# Designing a nanobody against the ATP synthase epsilon chain

The nanobody covers a helical surface of its target, where leucines lie among glutamates and lysines, and reaches an isoleucine-bearing patch beside it. The target is the ATP synthase epsilon chain from unclassified Candidatus Melainabacteria, possibly just one domain of it.

Target sequence: MKTFKLKVITPNAIVLDTNVEQIIARSIDGEIGILPDHTPLITPLSIAPFQYWEAGDRKVAAVLGGMMEVSKEGVTIISDHAALAENIDTVVADKEKELAEAKLAQKKDKIDIQKAEMELTRLLVMLEAVELAKRLKSTRVG

Starting nanobody: EVQLVESGGGVVQPGGSLRLSCVASRISFSFGIMAWYRQTPGNQRDWLATITWSGRAVYADSVKGRFTVSRDNAKNTVYLQMNSLRPEDTALYYCRDPLFNYWGQGTLVTVSS

A model of the two together, with the target as the first chain:
């Protein structure tokens, strides 16, 4: 099966560096599918889960916006936050979501709305990624 | 360039209802996560609700049960249905895409007793 390199990079880590057969991502203009030998492009990503096929397995990652670059060398995604759905503990993520909601509802003069909002947003994308991954595994019949 | 345009505000009696709309521009960041906020003069903006692209929503306790957020992705539009309105709901209401640090002009809701 023909493959290409996929890298997902955050300021703290290379979250994913692997060979994949296909990617489905959500750009700001809609859904886009990437196969081997796709023509070069650069596009901003929306805040949404993306899908990739690794060794025939359909997998999901949470990506908090960013940029996707497609080149001859493969695909690079650069984002402030990313997490693989398989690495997300939903019990912990749900608890952190509730704390982030409370932080956003807190009425203090010096609260950084953008920071609190991105915290909630990160957790929502993580939970959506887990739900999508779960649906993909449970759909054994079309 | 993305612009978010809020509409549907107005004057309403306590106990009344309003439906706010938020339309994103043709270059759309609105297929992702969207949020509603409100603000009174001299105060920080209050978070009200956030909705994911699939339609899952979370709400601040102050509006849970009274406000409902929804979206129509085909129209690039997010809605805020406000029921059982109270005088303390009087504010300038904003929609927001967390991807960018911009606040539009909002839409004014006045609940007068």
């Amino acid at each position: 099966m023909k493959t290409f390199k996929l890298k997902v990079i955050t300021p703290n880590a290379i979250v994913l560096d692997t060979n994949v057969e296909q990617i489905i991502a959500r750009s700001i203009d809609g859904e886009i599918g990437i196969l081997p030998d796709h023509t070069p492009l650069i596009t901003p990503l929306s805040i949404a889960p993306f899908q990739y096929w690794e060794a025939g397995d359909r997998k999901v990652a949470a990506v908090l916006g960013g940029m996707m670059e497609v080149s001859k060398e493969g695909v690079t995604i650069i984002s402030d936050h990313a997490a693989l759905a398989e690495n997300i503990d939903t019990v912990v993520a749900d608890k952190e979501k509730e704390l982030a909601e409370a932080k956003l509802a807190q009425k203090k003069d010096k609260i950084d709305i953008q920071k609190a909002e991105m915290e909630l947003t990160r957790l929502l994308v993580m939970l959506e990624a887990v739900e999508l991954a779960k649906r993909l595994k449970s759909t054994r019949v079309g | 360039e993305v612009q978010l345009v809020e509409s549907g505000g107005g004057v309403v009696q306590p106990g009344g209802s309003l439906r706010l709309s938020c339309v994103a521009s043709r270059i759309s960041f609105s297929f992702g996560i969207m949020a509603w906020y409100r603000q009174t003069p001299g105060n920080q903006r209050d978070w009200l609700a956030t909705i994911t692209w699939s339609g899952r929503a979370v709400y601040a306790d102050s509006v849970k049960g009274r406000f409902t957020v929804s979206r129509d992705n085909a129209k690039n539009t997010v809605y805020l249905q406000m029921n059982s309105l109270r005088p303390e709901d009087t504010a300038l209401y904003y929609c927001r895409d967390p991807l960018f640090n911009y606040w539009g002009q909002g839409t004014l809701v006045t609940v007068s007793s």

Residues are numbered sequentially along each chain, not by an antibody scheme, and all substitutions are in the binder. Every structure and outcome here is computed, not measured by experiment.

## T52Y

Q: Binder T52, in CDR2, rests against target E128. What does T52Y do?

A: The variant is predicted to bind much more weakly than the starting design. No reliable binding pose emerges, perhaps because a tyrosine ring cannot fit so close to the helix.

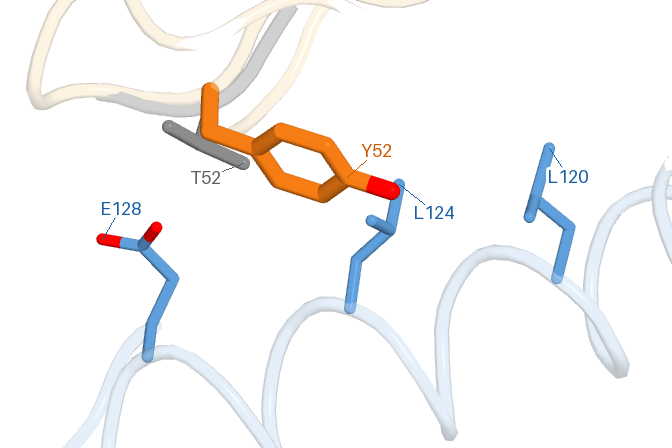
T52Y overlaid on the earlier pose near target L120, L124 and E128, with the old side chain gray, the new one orange and target residues blue. Here and below, any dashes link polar atoms that lie close in one sampled model; some don't hold up in repeat predictions, and the text doesn't count them.

## P98F

Q: In CDR3, binder P98 touches target E117. How does P98F compare with the starting design?

A: Far weaker binding is predicted, and the model finds no convincing placement. Phenylalanine adds bulk and removes proline's backbone constraint, either of which could disturb the loop.

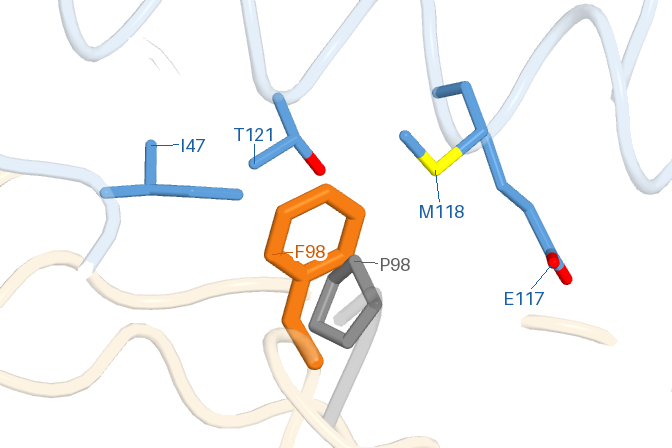
P98F with target I47, E117, M118 and T121.

## F29L

Q: Binder F29, in CDR1, lies against target I28. What follows from F29L?

A: This variant is predicted to bind more weakly. L29 makes no lasting target contact, although binder F100 now meets target I28 and binder L99 meets target T121. Leucine probably lacks the ring's reach.

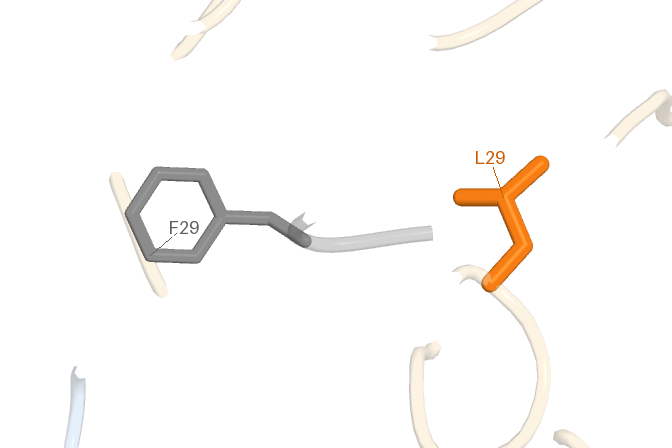
F29L, with the old binder overlaid on the new pose and no target residue near enough to draw.

## V58Y

Q: Binder V58, in CDR2, sits against target E101 and L124. How does V58Y fare?

A: It is predicted to bind much more weakly, with no dependable pose. The helices probably leave too little room for an aromatic ring.

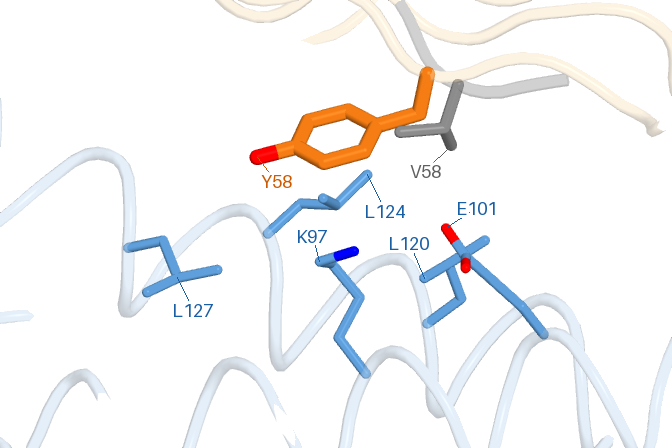
V58Y with target K97, E101, L120, L124 and L127.

## T52S

Q: T52S removes a methyl group from the binder threonine touching target E128. What is the effect?

A: Predicted binding is weaker. S52 hydrogen-bonds to target E128, and binder R56 and V58 gain contacts with target L124 and L120, respectively. However, binder W53 leaves target P49 and E128 for R26. Since tyrosine also loses, threonine's compact, branched shape seems to suit this spot.

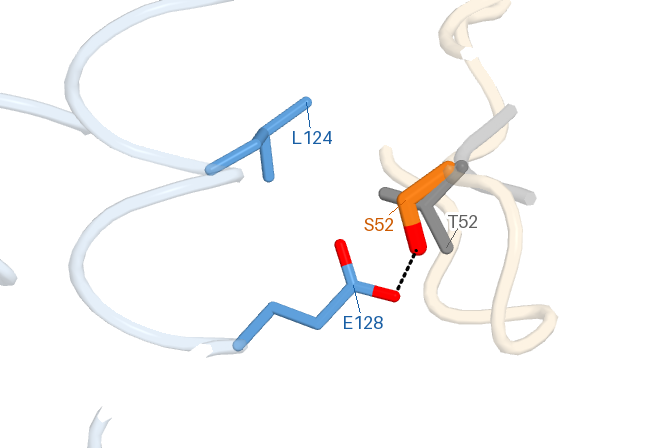
T52S with target L124 and E128.

## V58G

Q: V58G removes the binder side chain that meets target E101 and L124. What happens?

A: The variant is predicted to bind more tightly and becomes the best design so far. G58 hardly reaches either residue, but binder F31 now touches target I28 and forms a backbone hydrogen bond with target I47. Binder W53 again trades target P49 and E128 for R26. Taken with V58Y, this suggests that less bulk lets the nanobody settle better.

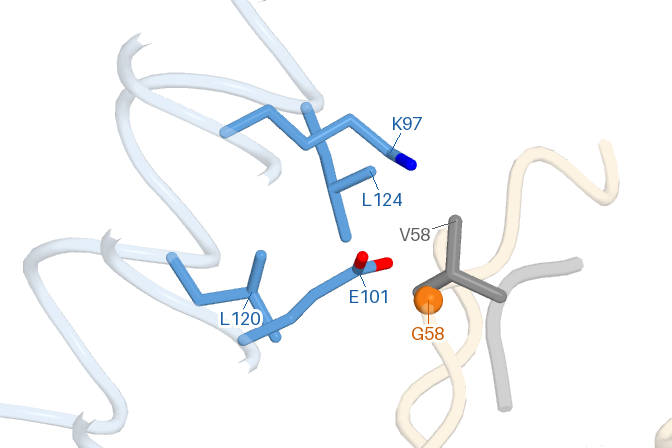
V58G with target K97, E101, L120 and L124.

## P98I

Q: In the V58G design, binder P98 touches target E117, and its backbone hydrogen-bonds to target Q114. What does P98I change?

A: Binding is predicted to weaken greatly. I98 still touches E117 but lacks the Q114 bond. Binder F31 loses its bond to target I47, and binder R96 stops nestling against E117. Proline may be holding CDR3 in shape.

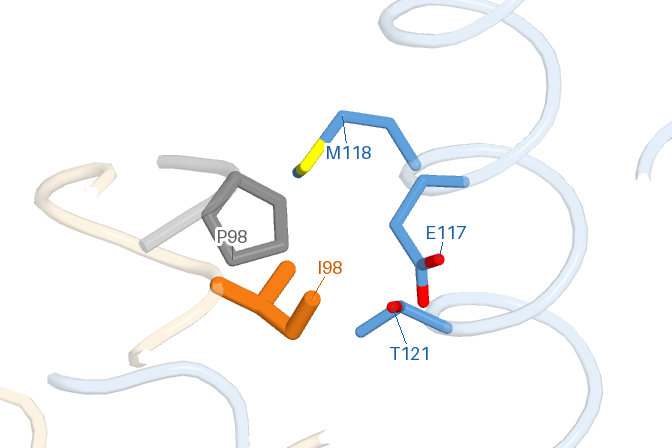
P98I with target E117, M118 and T121.

## S54H/R56I

Q: In CDR2, binder S54 touches and hydrogen-bonds to target E128. Binder R56 lies along target L124, L127 and E128 and forms a salt bridge with E131. How does S54H/R56I compare with the V58G design?

A: Tighter binding is predicted, so both substitutions join the best design so far. H54 keeps the E128 contacts, reaches target L132 and adds backbone hydrogen bonds to target E128 and R135. I56 touches the same four residues as arginine, without the salt bridge.

Binder W53 and A57 gain backbone bonds to target E128 and K97, respectively, while binder F31 loses target I28 and I47, and binder I33 loses I47. Isoleucine plausibly suits the leucines and histidine extends the polar network, but neither substitution can be credited alone.

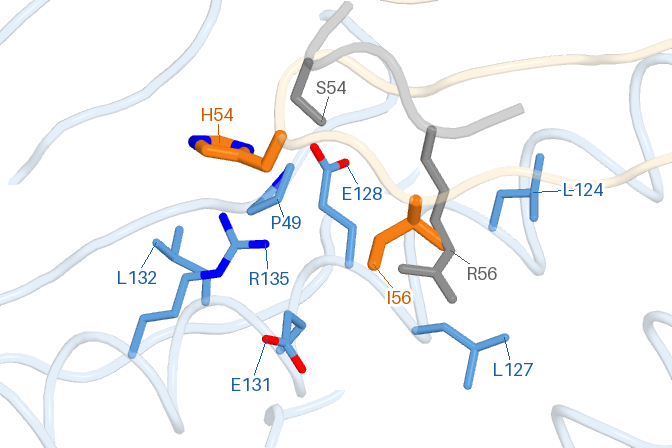
S54H/R56I with target P49, L124, L127, E128, E131, L132 and R135.

## P98K

Q: Binder P98 still rests on the acidic target E117. How does P98K, which brings a positive charge, perform?

A: It is predicted to bind far more weakly than the best design so far. K98 forms a salt bridge with E117, but binder I33 exchanges target T121 for I47, and binder W47 loses target A105. Aromatic, aliphatic and charged replacements all lose heavily, which points to proline's geometry.

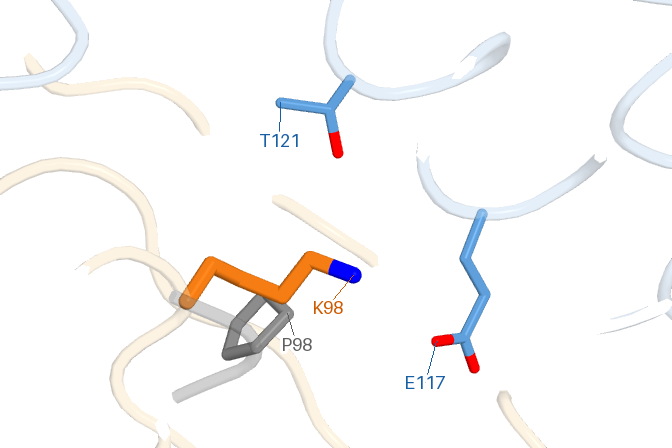
P98K with target E117 and T121.

## T50D

Q: Binder T50, in CDR2, leans on target L124. What comes of T50D?

A: Predicted binding drops sharply, and no credible pose is found. Burying a carboxylate against leucine would strip away its water without supplying a polar partner, a likely cause.

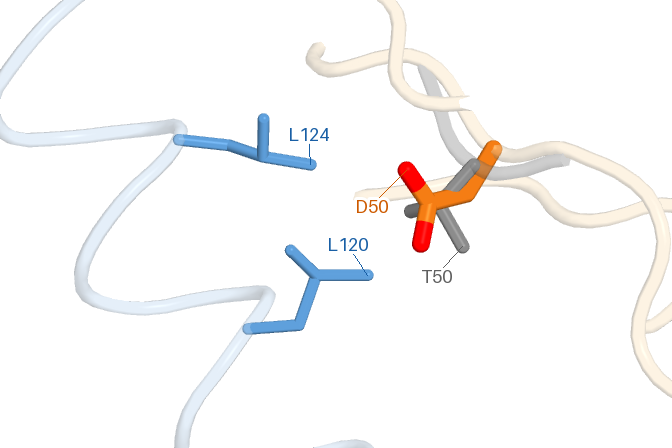
T50D overlaid on the earlier pose near target L120 and L124.

## L99Q

Q: In the best design so far, binder L99 in CDR3 touches target M118. What does L99Q do?

A: This variant is predicted to bind more tightly, and the substitution is kept. Q99 hydrogen-bonds to the backbone of target L45 and I47 and lies against S46 and I47. Binder I33 also regains target I47. The amide probably helps by pairing with exposed backbone groups, which leucine's side chain cannot do.

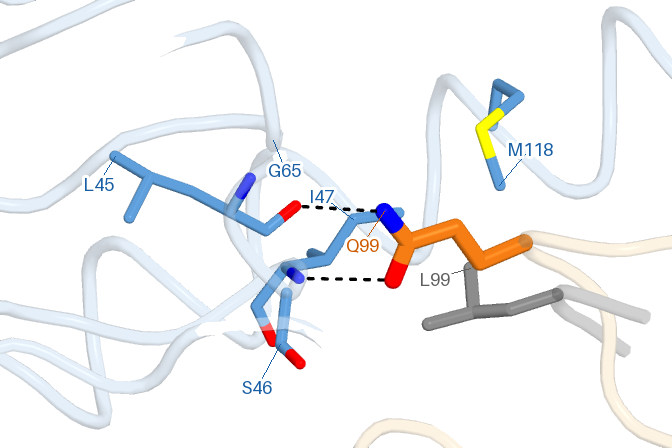
L99Q with target L45, S46, I47, G65 and M118.

## I33L

Q: Binder I33, in CDR1, now touches target I47 and T121. How does its isomer fare in I33L?

A: The variant is predicted to bind about as tightly, and I33 stays. L33 keeps T121 but not I47, and binder I56 loses target L124. These losses do not show in the outcome, so either hydrophobic shape seems tolerated.

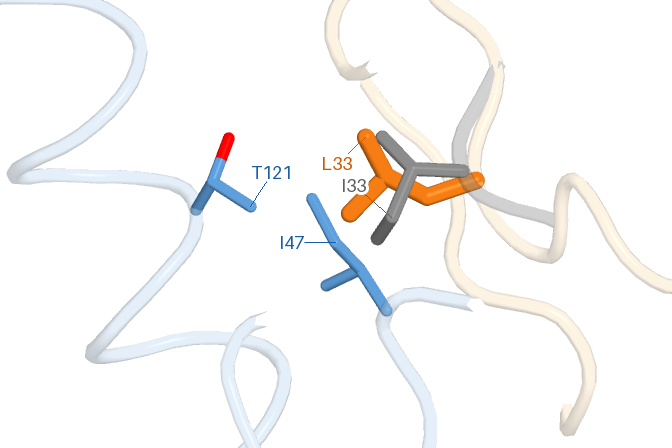
I33L with target I47 and T121.

## A35R

Q: Binder A35, in CDR1, only grazes target E117. What is the result of A35R?

A: Weaker binding is predicted. R35 lies against E117, forms a salt bridge with it and hydrogen-bonds to target T121. Yet binder R96 and P98 lose their close fit against E117, and binder W47 loses target A105. The long side chain appears to displace established contacts.

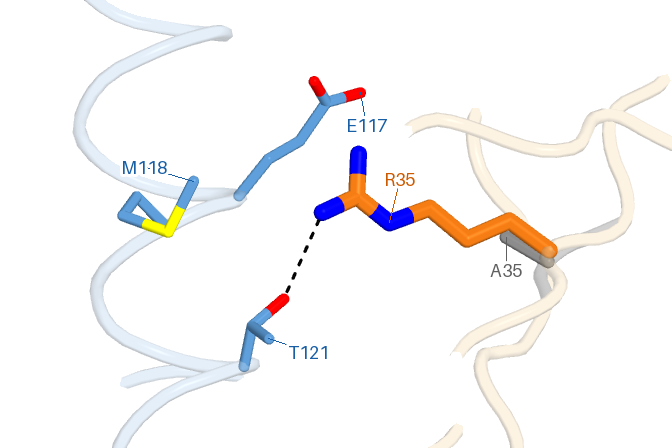
A35R with target E117, M118 and T121.

## W53D

Q: Binder W53, in CDR2, rests on target R26, and its backbone hydrogen-bonds to target E128. What about W53D?

A: It is predicted to bind more weakly. D53 keeps the backbone bond and forms a salt bridge with R26. An exposed ion pair may be worth less than tryptophan's broad contact with arginine.

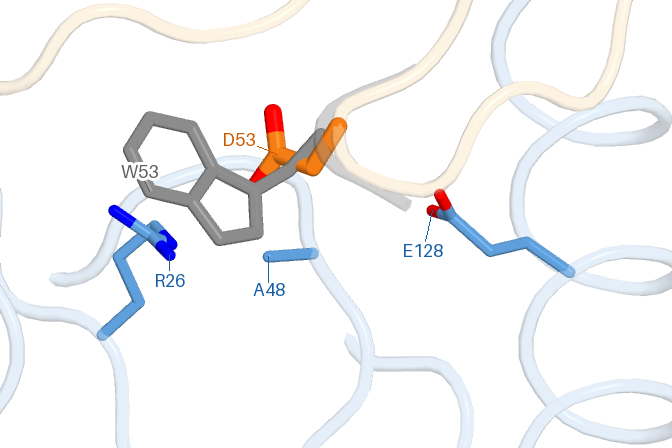
W53D with target R26, A48 and E128.

## A35D

Q: A35D swaps the binder alanine that skims target E117 for aspartate. How does it compare?

A: The prediction is weaker binding. D35 puts its negative charge near E117, and binder R96 and P98 again lose their fit there. Repulsion may contribute, but because both charges lose, limited space is a likely shared cause.

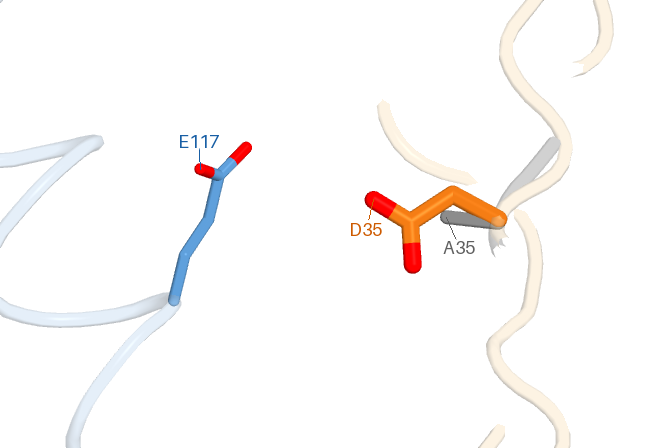
A35D with target E117.

## The best design overall

The best design carries S54H/R56I/V58G/L99Q. It has a confidently modelled interface and is predicted to bind much more tightly than the starting nanobody.

Final sequence: EVQLVESGGGVVQPGGSLRLSCVASRISFSFGIMAWYRQTPGNQRDWLATITWHGIAGYADSVKGRFTVSRDNAKNTVYLQMNSLRPEDTALYYCRDPQFNYWGQGTLVTVSS

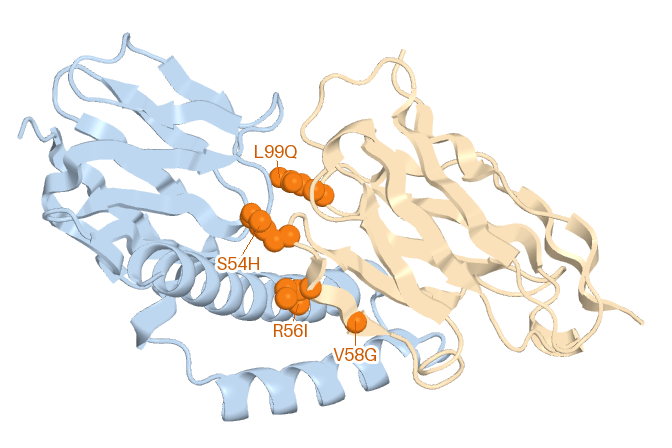
The final complex, with the target pale blue, the binder pale orange and side chains that differ from the start as orange spheres.

## What this target wants from a binder

Along the helical face, the predictions favor hydrophobic contact with the leucines and polar bonds around them. Binder W47 covers target L104 and L120, while binder T50, T52 and I56 meet target L124, and binder T52 and H54 hydrogen-bond to target E128. H54 and I56 are supported only as a pair. Binder position 58 does best as glycine, and position 53 as tryptophan against target R26.

Around target E117, binder Y37 supplies a hydrogen bond and binder R96 a salt bridge. The models prefer proline at binder position 98 and a small alanine at 35. Framework salt bridges, never varied here, link binder D46 to target K107 and binder K64 to target E101.

At the neighboring patch, the predictions favor glutamine at binder position 99 to bond with the target backbone, isoleucine or leucine at 33, and phenylalanine over leucine at 29. They disfavor bulky rings at binder positions 52 and 58, trimming 52 to serine, a negative charge at 50, either charge at 35, and salt bridges that come at the expense of a close fit.